Side-chain replacements in a minibinder directed at a bacterial DinB family protein

The starting design is an 82-residue minibinder that rests its first and fourth helices against a largely helical surface of its target, a bacterial DinB family protein.

Target sequence: MHTLSTELADLFARDISRVIQEIEAFPDTPSIWQTVPGVPNAAGTLALHLEGNLREFIGRQLGQIAFTRDRPLEFSARGVEKSELIARLEAVKVSIPPVIARLTDAQLGAHFPEEYMGKPIVNRQFLVHLLAHLNYHLGQVDYLRRVVTGKAAIDLAQL

Starting design: GFRFTPATFRYLINTFMGGDPKRRERVLEAYGRNPKRQAKLLASMDKLSSREAVMLIAAYSKNPGASPEDLLKAAEAKARRR

Predicted structure:
């Protein structure tokens, strides 16, 4: 039986898997950290940012999974190994979608624990925002990979 | 491509056991103080896919009664099935 919470959880799991596939498709660690003129963030930076974002706003805030986010480090770190990035993203895939899947309709309609842009936001709307944010950066990673590696689209995970 | 390193091990233990800092430190110390045990763990885990390694650590973390040695036993058992 599919509910809104399980449907959202499936979409997050799919898109986290897609980020993993994209990082796996880079040939080596240096290529993941290669920059492109006019684009300030390498694919590795985006992977760390997505990890931090999902673990903070879903894992800690909605799932009470202990985490201390260091957002500045997401953007300043360099050269994290390909295998380490993949392990981090696999850990996100294991830990984050189940938090979403167990939310009741009442919880989806309740307010998120923090304000967004200085205003209250409902958990359902914030999860849609976070899914859009995940997909946005996934697209950035995909294009960075194509520019850096010269290789075309890959067969991404489906529902 | 997956390679299970000491850094990966520390990351996963910190991630999944962040809510139980005493157990987390006990596990990390048990492997850090015993290079042969750590080498056996890393070798076994390196035979697994990244997903399998992550799932194994996640499952281990959910069993608060499991000793640090139980982690090695689980990793060795999983590696033999590969």
């Amino acid at each position: 039986m599919h509910t809104l919470s399980t449907e959202l959880a499936d979409l997050f799991a799919r898109d986290i898997s897609r980020v993993i596939q994209e990082i796996e498709a880079f040939p080596d660690t240096p290529s993941i950290w290669q920059t492109v003129p006019g684009v300030p963030n390498a694919a590795g930076t985006l992977a760390l940012h997505l990890e931090g974002n999902l673990r903070e706003f879903i894992g800690r805030q909605l799932g009470q999974i202990a985490f201390t986010r260091d957002r500045p480090l997401e953007f300043s770190a360099r050269g994290v190994e390909k295998s380490e990035l993949i392990a981090r993203l696999e850990a996100v895939k294991v830990s984050i979608p189940p938090v979403i899947a167990r939310l009741t309709d009442a919880q989806l309609g309740a307010h998120f624990p923090e304000e967004y842009m200085g205003k209250p936001i409902v958990n359902r709307q914030f999860l849609v925002h976070l899914l859009a944010h995940l997909n946005y950066h996934l697209g950035q990673v995909d294009y960075l990979r194509r520019v850096v590696t010269g290789k075309a689209a890959i067969d991404l995970a489906q529902l | 491509g997956f390679r299970f390193t000491p850094a990966t091990f520390r990351y996963l233990i910190n991630t999944f056991m962040g809510g139980d800092p005493k157990r987390r430190e006990r596990v990390l110390e048990a492997y850090g103080r015993n290079p042969k045990r750590q080498a056996k763990l890393l070798a076994s885990m390196d035979k697994l896919s990244s997903r399998e390694a992550v799932m194994l650590i996640a499952a281990y973390s959910k069993n608060p009664g499991a000793s640090p040695e139980d982690l090695l036993k689980a990793a060795e058992a999983k590696a033999r099935r590969r």

From the first helix, Tyr11 and Thr15 reach the target's Arg55, while Phe16 lies on its Ala91 and Val94. From the fourth, Val54 and Met55 gather around the same nonpolar patch, and Arg51 forms a salt bridge with the target's Glu90. Every structure and outcome described here is computed rather than measured. Each step makes one replacement in the template, the best design so far, which is initially the starting design.

The first step, Y11P, replaces a tyrosine that hydrogen-bonds to the target's Glu51 and Arg55 and lies against Arg88. The variant is likely a far poorer binder than the template, and no reliable complex is predicted. Proline lacks both the ring and the hydroxyl, and probably also disturbs the helix.

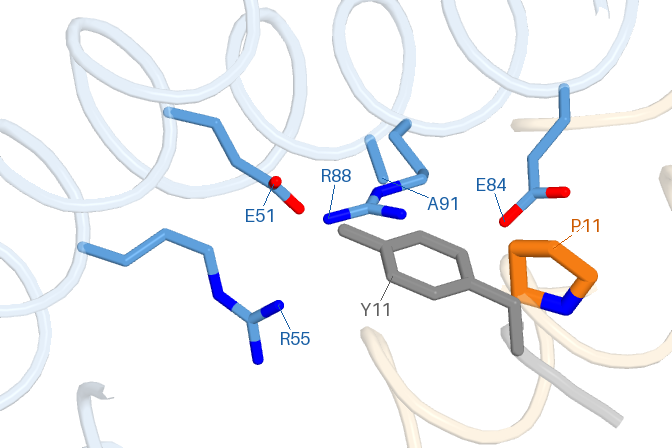
Y11P near the target's Glu51, Arg55 and Arg88, with the old side chain in gray, the new one in orange and target residues in blue. These views use one predicted model apiece and draw its polar contacts as dashes; the text goes by what most predictions agree on, which may be fewer bonds.

V54N alters a fourth-helix valine that sits against the target's Glu90, Ala91 and Val94. Judged against the template, it is predicted to confer greatly diminished binding, with no dependable placement on the target. A polar amide presumably suits this mostly nonpolar spot poorly.

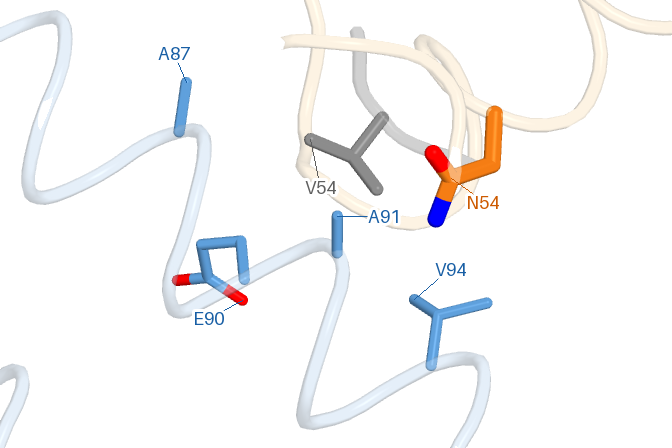
V54N laid onto the template's pose, beside the target's Ala87, Glu90, Ala91 and Val94.

R3Y changes a loop arginine that makes a backbone hydrogen bond to the target's Ser83. In the prediction, this mutant looks like a long step backward, and its position is uncertain. Tyrosine could make the same backbone bond, so the contact does not explain the loss.

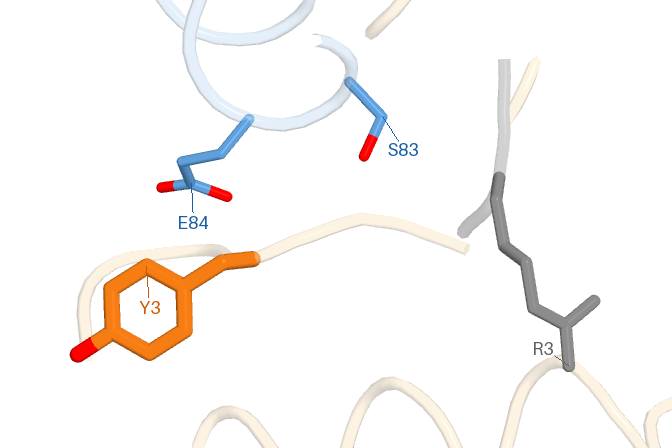
R3Y laid onto the template's pose, near the target's Ser83 and Glu84.

G1A adds a methyl group to the binder's first residue, which only grazes the target's Ser83. The variant is likely on par with the template, which is retained. Alanine makes the same faint contact, suggesting that the chain end contributes little.

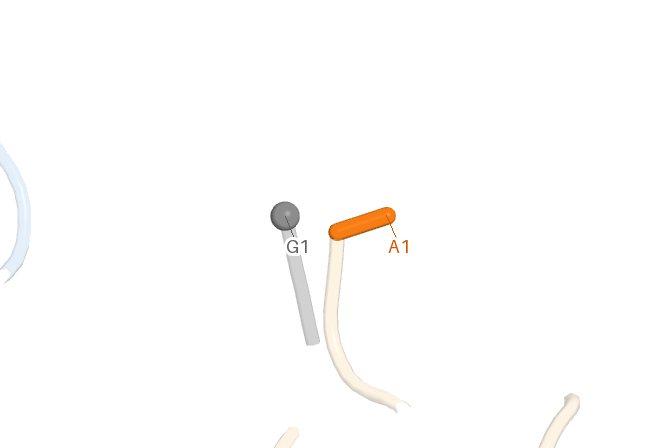
G1A, with no target residue near enough to be drawn.

V54I lengthens the valine that meets the target's Glu90, Ala91 and Val94. Relative to the template, it is expected to weaken binding sharply, and no credible pose emerges. Since isoleucine preserves the nonpolar character that asparagine removed, the position seems to depend on close fit as well as chemistry.

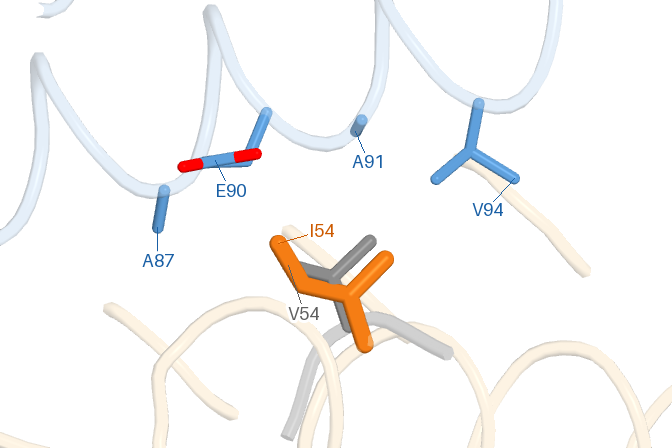
V54I beside the target's Ala87, Glu90, Ala91 and Val94.

S50R replaces a fourth-helix serine that brushes the target's Ile86 and Glu90. As modelled, the mutant looks like a major setback, without a settled binding mode. Arginine might in principle pair with Glu90, but its bulk may be hard to accommodate here.

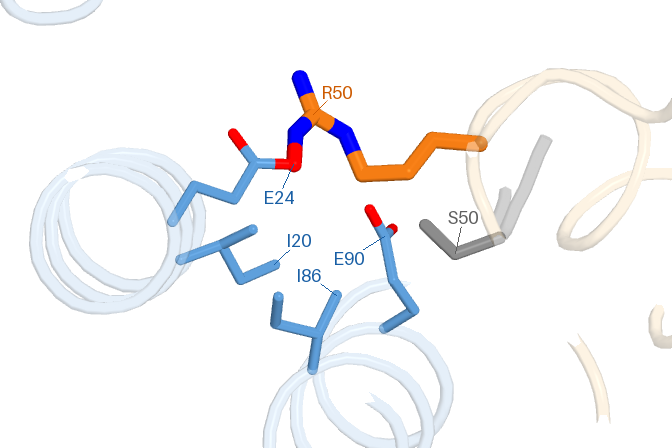
S50R with the target's Ile20, Glu24, Ile86 and Glu90.

L12M exchanges a first-helix leucine in light contact with the target's Ala87 and Ala91. The variant is likely a much weaker binder than the template and cannot be placed with confidence. So slight a contact hardly accounts for this; the leucine's shape may help support the binder's own fold.

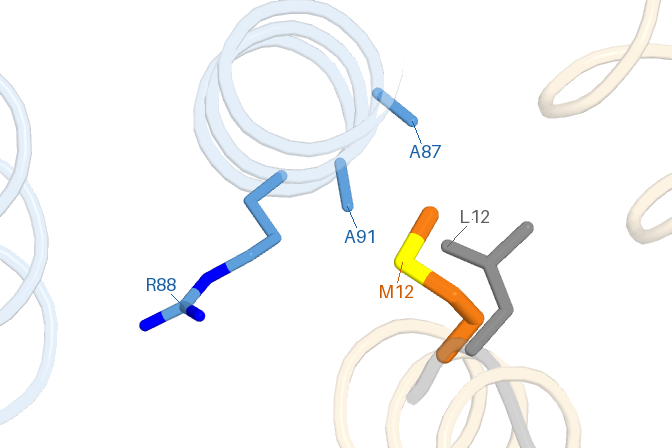
L12M near the target's Ala87, Arg88 and Ala91.

Y11L puts leucine in place of the tyrosine engaged with the target's Glu51, Arg55 and Arg88. Compared with the template, it is predicted to reduce binding severely, leaving no trustworthy pose. Leucine is comfortable in a helix, so the missing ring and hydroxyl, which proline also lacks, are the probable cause.

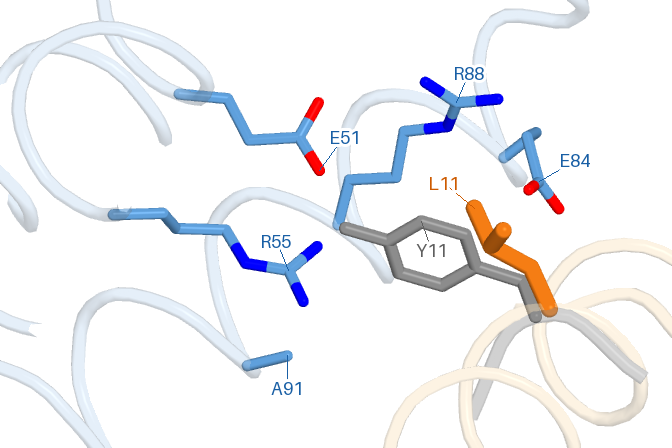
Y11L laid onto the template's pose, near the target's Glu51, Arg55 and Arg88.

L12V shortens the leucine that skims the target's Ala87 and Ala91. The computed result looks like a large decline, and the complex is poorly defined. Both a flexible and a shorter nonpolar substitute fare badly, which points to a need for leucine's particular shape.

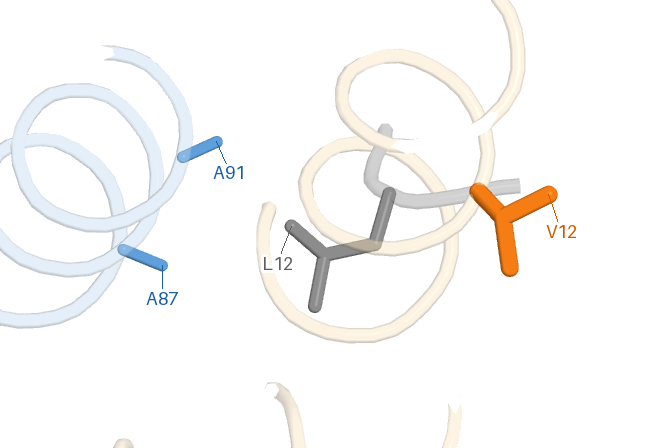
L12V laid onto the template's pose, with the target's Ala87 and Ala91.

A7G removes the methyl group of a first-helix alanine at the fringe of the target's Glu84. Predicted binding is about level with the template, and the replacement is not kept. Glycine remains in marginal contact with Glu84, so the methyl apparently adds little.

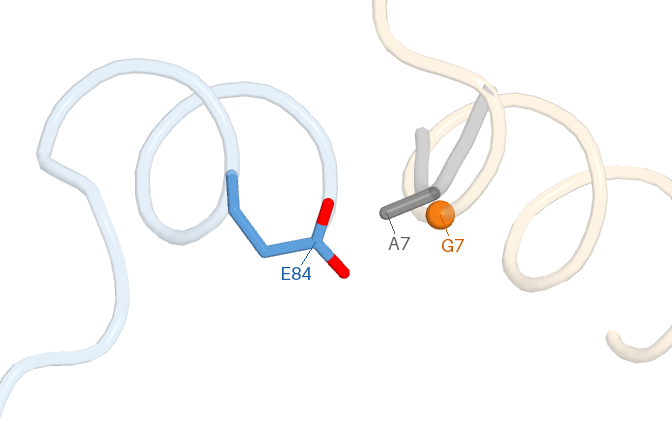
A7G opposite the target's Glu84.

G19Y enlarges a loop glycine that lightly meets the target's Ala66. Judged against the template, it confers no real change in modelled binding and is set aside. The tyrosine finds no lasting partner on the target, which probably leaves its extra surface unused.

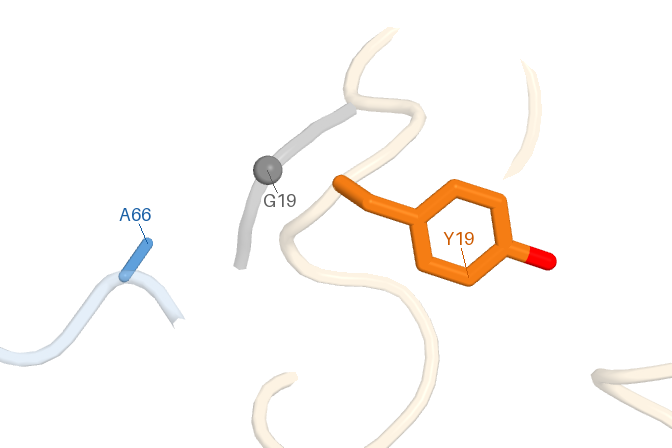
G19Y near the target's Ala66.

M55S trims the binder's Met55, which leans on the target's Val94. In the prediction, the mutant looks like an even trade, so the starting design remains the template. Serine scarcely reaches Val94, implying that this contact is dispensable.

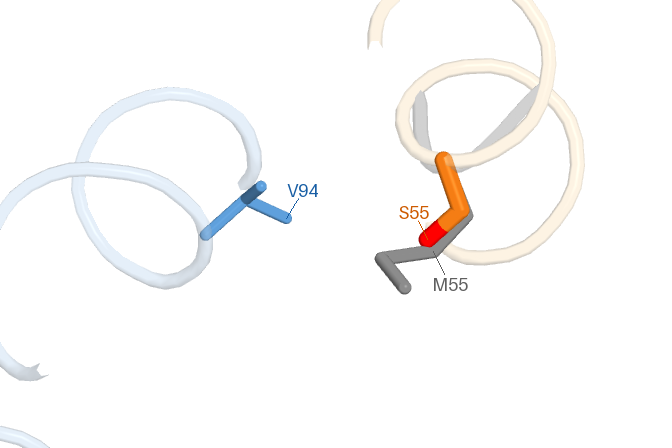
M55S beside the target's Val94.

A7R places a long, positively charged side chain where alanine just reaches the target's Glu84. The variant is likely a far better binder than the template and becomes the new template. Arg7 lies along Glu84 and forms a salt bridge with it, an interaction open to neither alanine nor glycine. This pairing appears to outweigh the like charge of the target's nearby Arg88, as well as the loss of the contacts that the binder's Val54 and Met55 made with Val94.

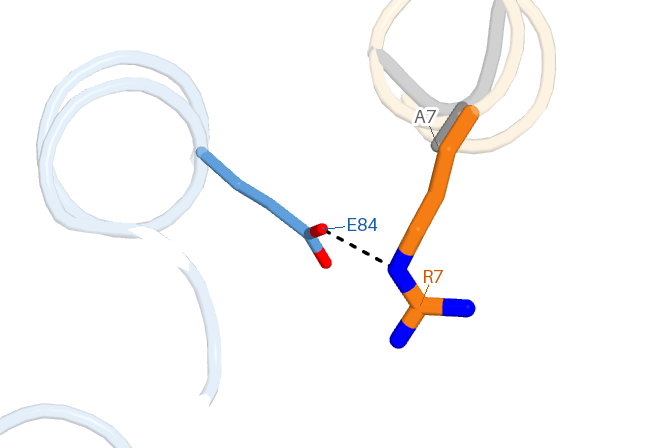
A7R opposite the target's Glu84.

V54E introduces a negative charge at the valine that now rests on the target's Ala87, Glu90 and Ala91. Against the A7R template, it is expected to confer much diminished binding, and no convincing complex forms. Repulsion from Glu90 may contribute, although the results for asparagine and isoleucine suggest that losing valine's compact fit is harmful enough.

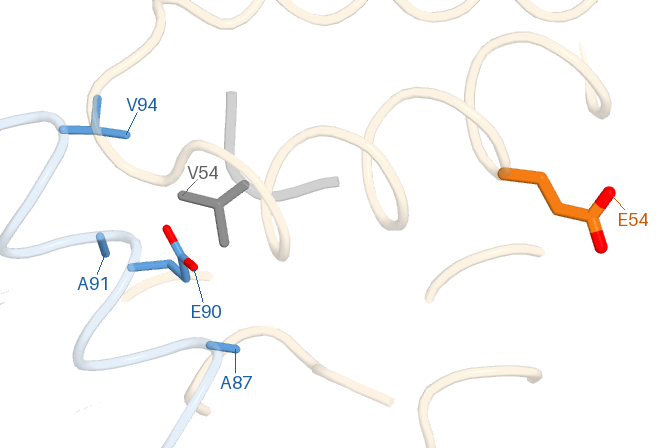
V54E laid onto the template's pose, beside the target's Ala87, Glu90, Ala91 and Val94.

T15F substitutes an aromatic ring for the first-helix threonine that lies against the target's Arg55. As computed, the mutant looks like a large improvement, and it is carried forward together with A7R. Phe15 keeps the Arg55 contact and extends to the target's Ala91, Val92 and Ser95, while the binder's Tyr11 now also presses against Glu51. The ring probably covers a partly nonpolar surface that threonine is too small to fill.

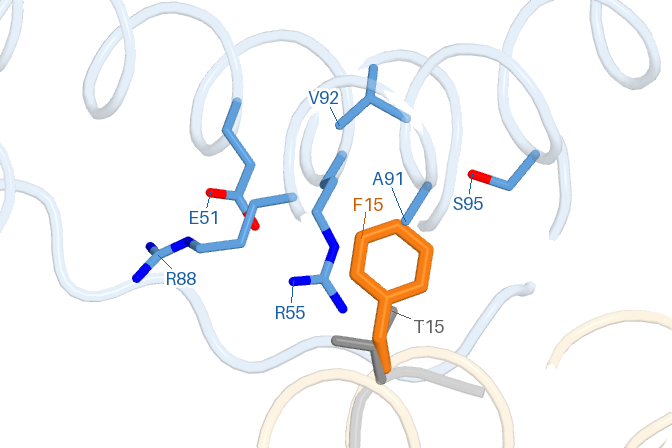
T15F among the target's Arg55, Ala91, Val92 and Ser95.

Y11L is then made in this template, where the tyrosine hydrogen-bonds to the target's Glu51, Arg55 and Arg88 and fits against Glu51 and Arg88. The variant is likely a poorer binder than the template and is not kept. Leucine rests on the target's Glu84 instead, without the hydrogen bonds, and the binder's Arg3 loses its hold on Ser83. A pose survives this time, perhaps supported by Arg7 and Phe15, but the tyrosine still seems important.

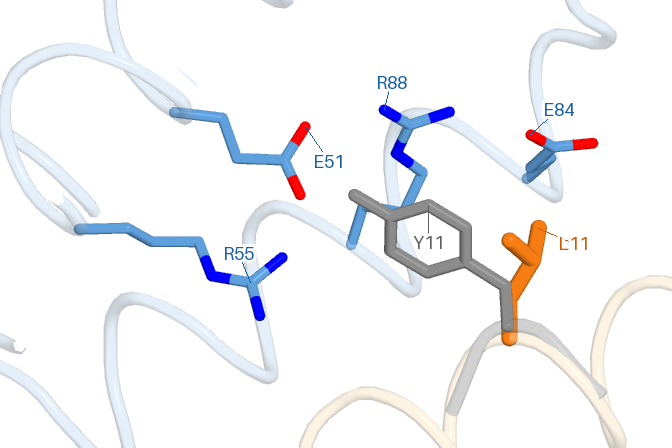
Y11L with the target's Glu51, Arg55, Glu84 and Arg88.

The best design overall carries A7R and T15F. Its interface is modelled with confidence, and it is predicted to bind far better than the starting design.

Final design: GFRFTPRTFRYLINFFMGGDPKRRERVLEAYGRNPKRQAKLLASMDKLSSREAVMLIAAYSKNPGASPEDLLKAAEAKARRR

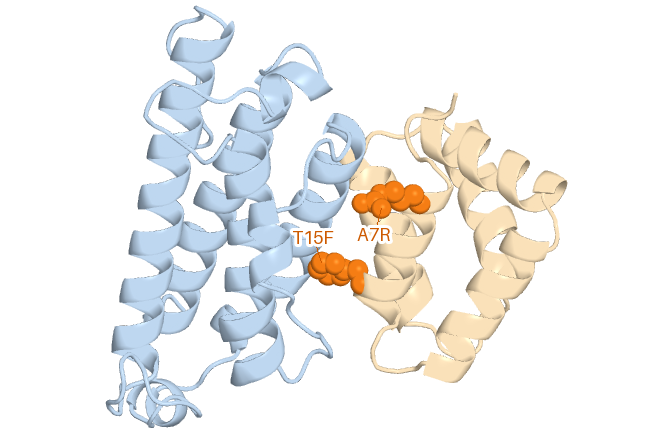
The final complex, with the target in pale blue, the binder in pale orange and the side chains changed by A7R and T15F as orange spheres.

For this target, the predictions favor a binder whose first helix carries much of the interface. They favor arginine at position 7 to pair with the target's Glu84, tyrosine at 11 to hydrogen-bond with Glu51, Arg55 and Arg88, and a large aromatic side chain at 15 to span Arg55, Ala91, Val92 and Ser95. They also favor keeping Leu12 against the target's Ala87, the compact Val54 against Ala87, Glu90 and Ala91, and Arg3 beside Ser83. The binder's Phe16 and Arg51 remain in the interface, but their importance is untested.

The changes to avoid, by the same predictions, are loss of the tyrosine at 11, tyrosine at 3, arginine at 50, and polar or larger side chains at 54. Even conservative nonpolar exchanges are disfavored at 12 and 54, whereas binder positions 1, 19 and 55 appear indifferent to the replacements tried.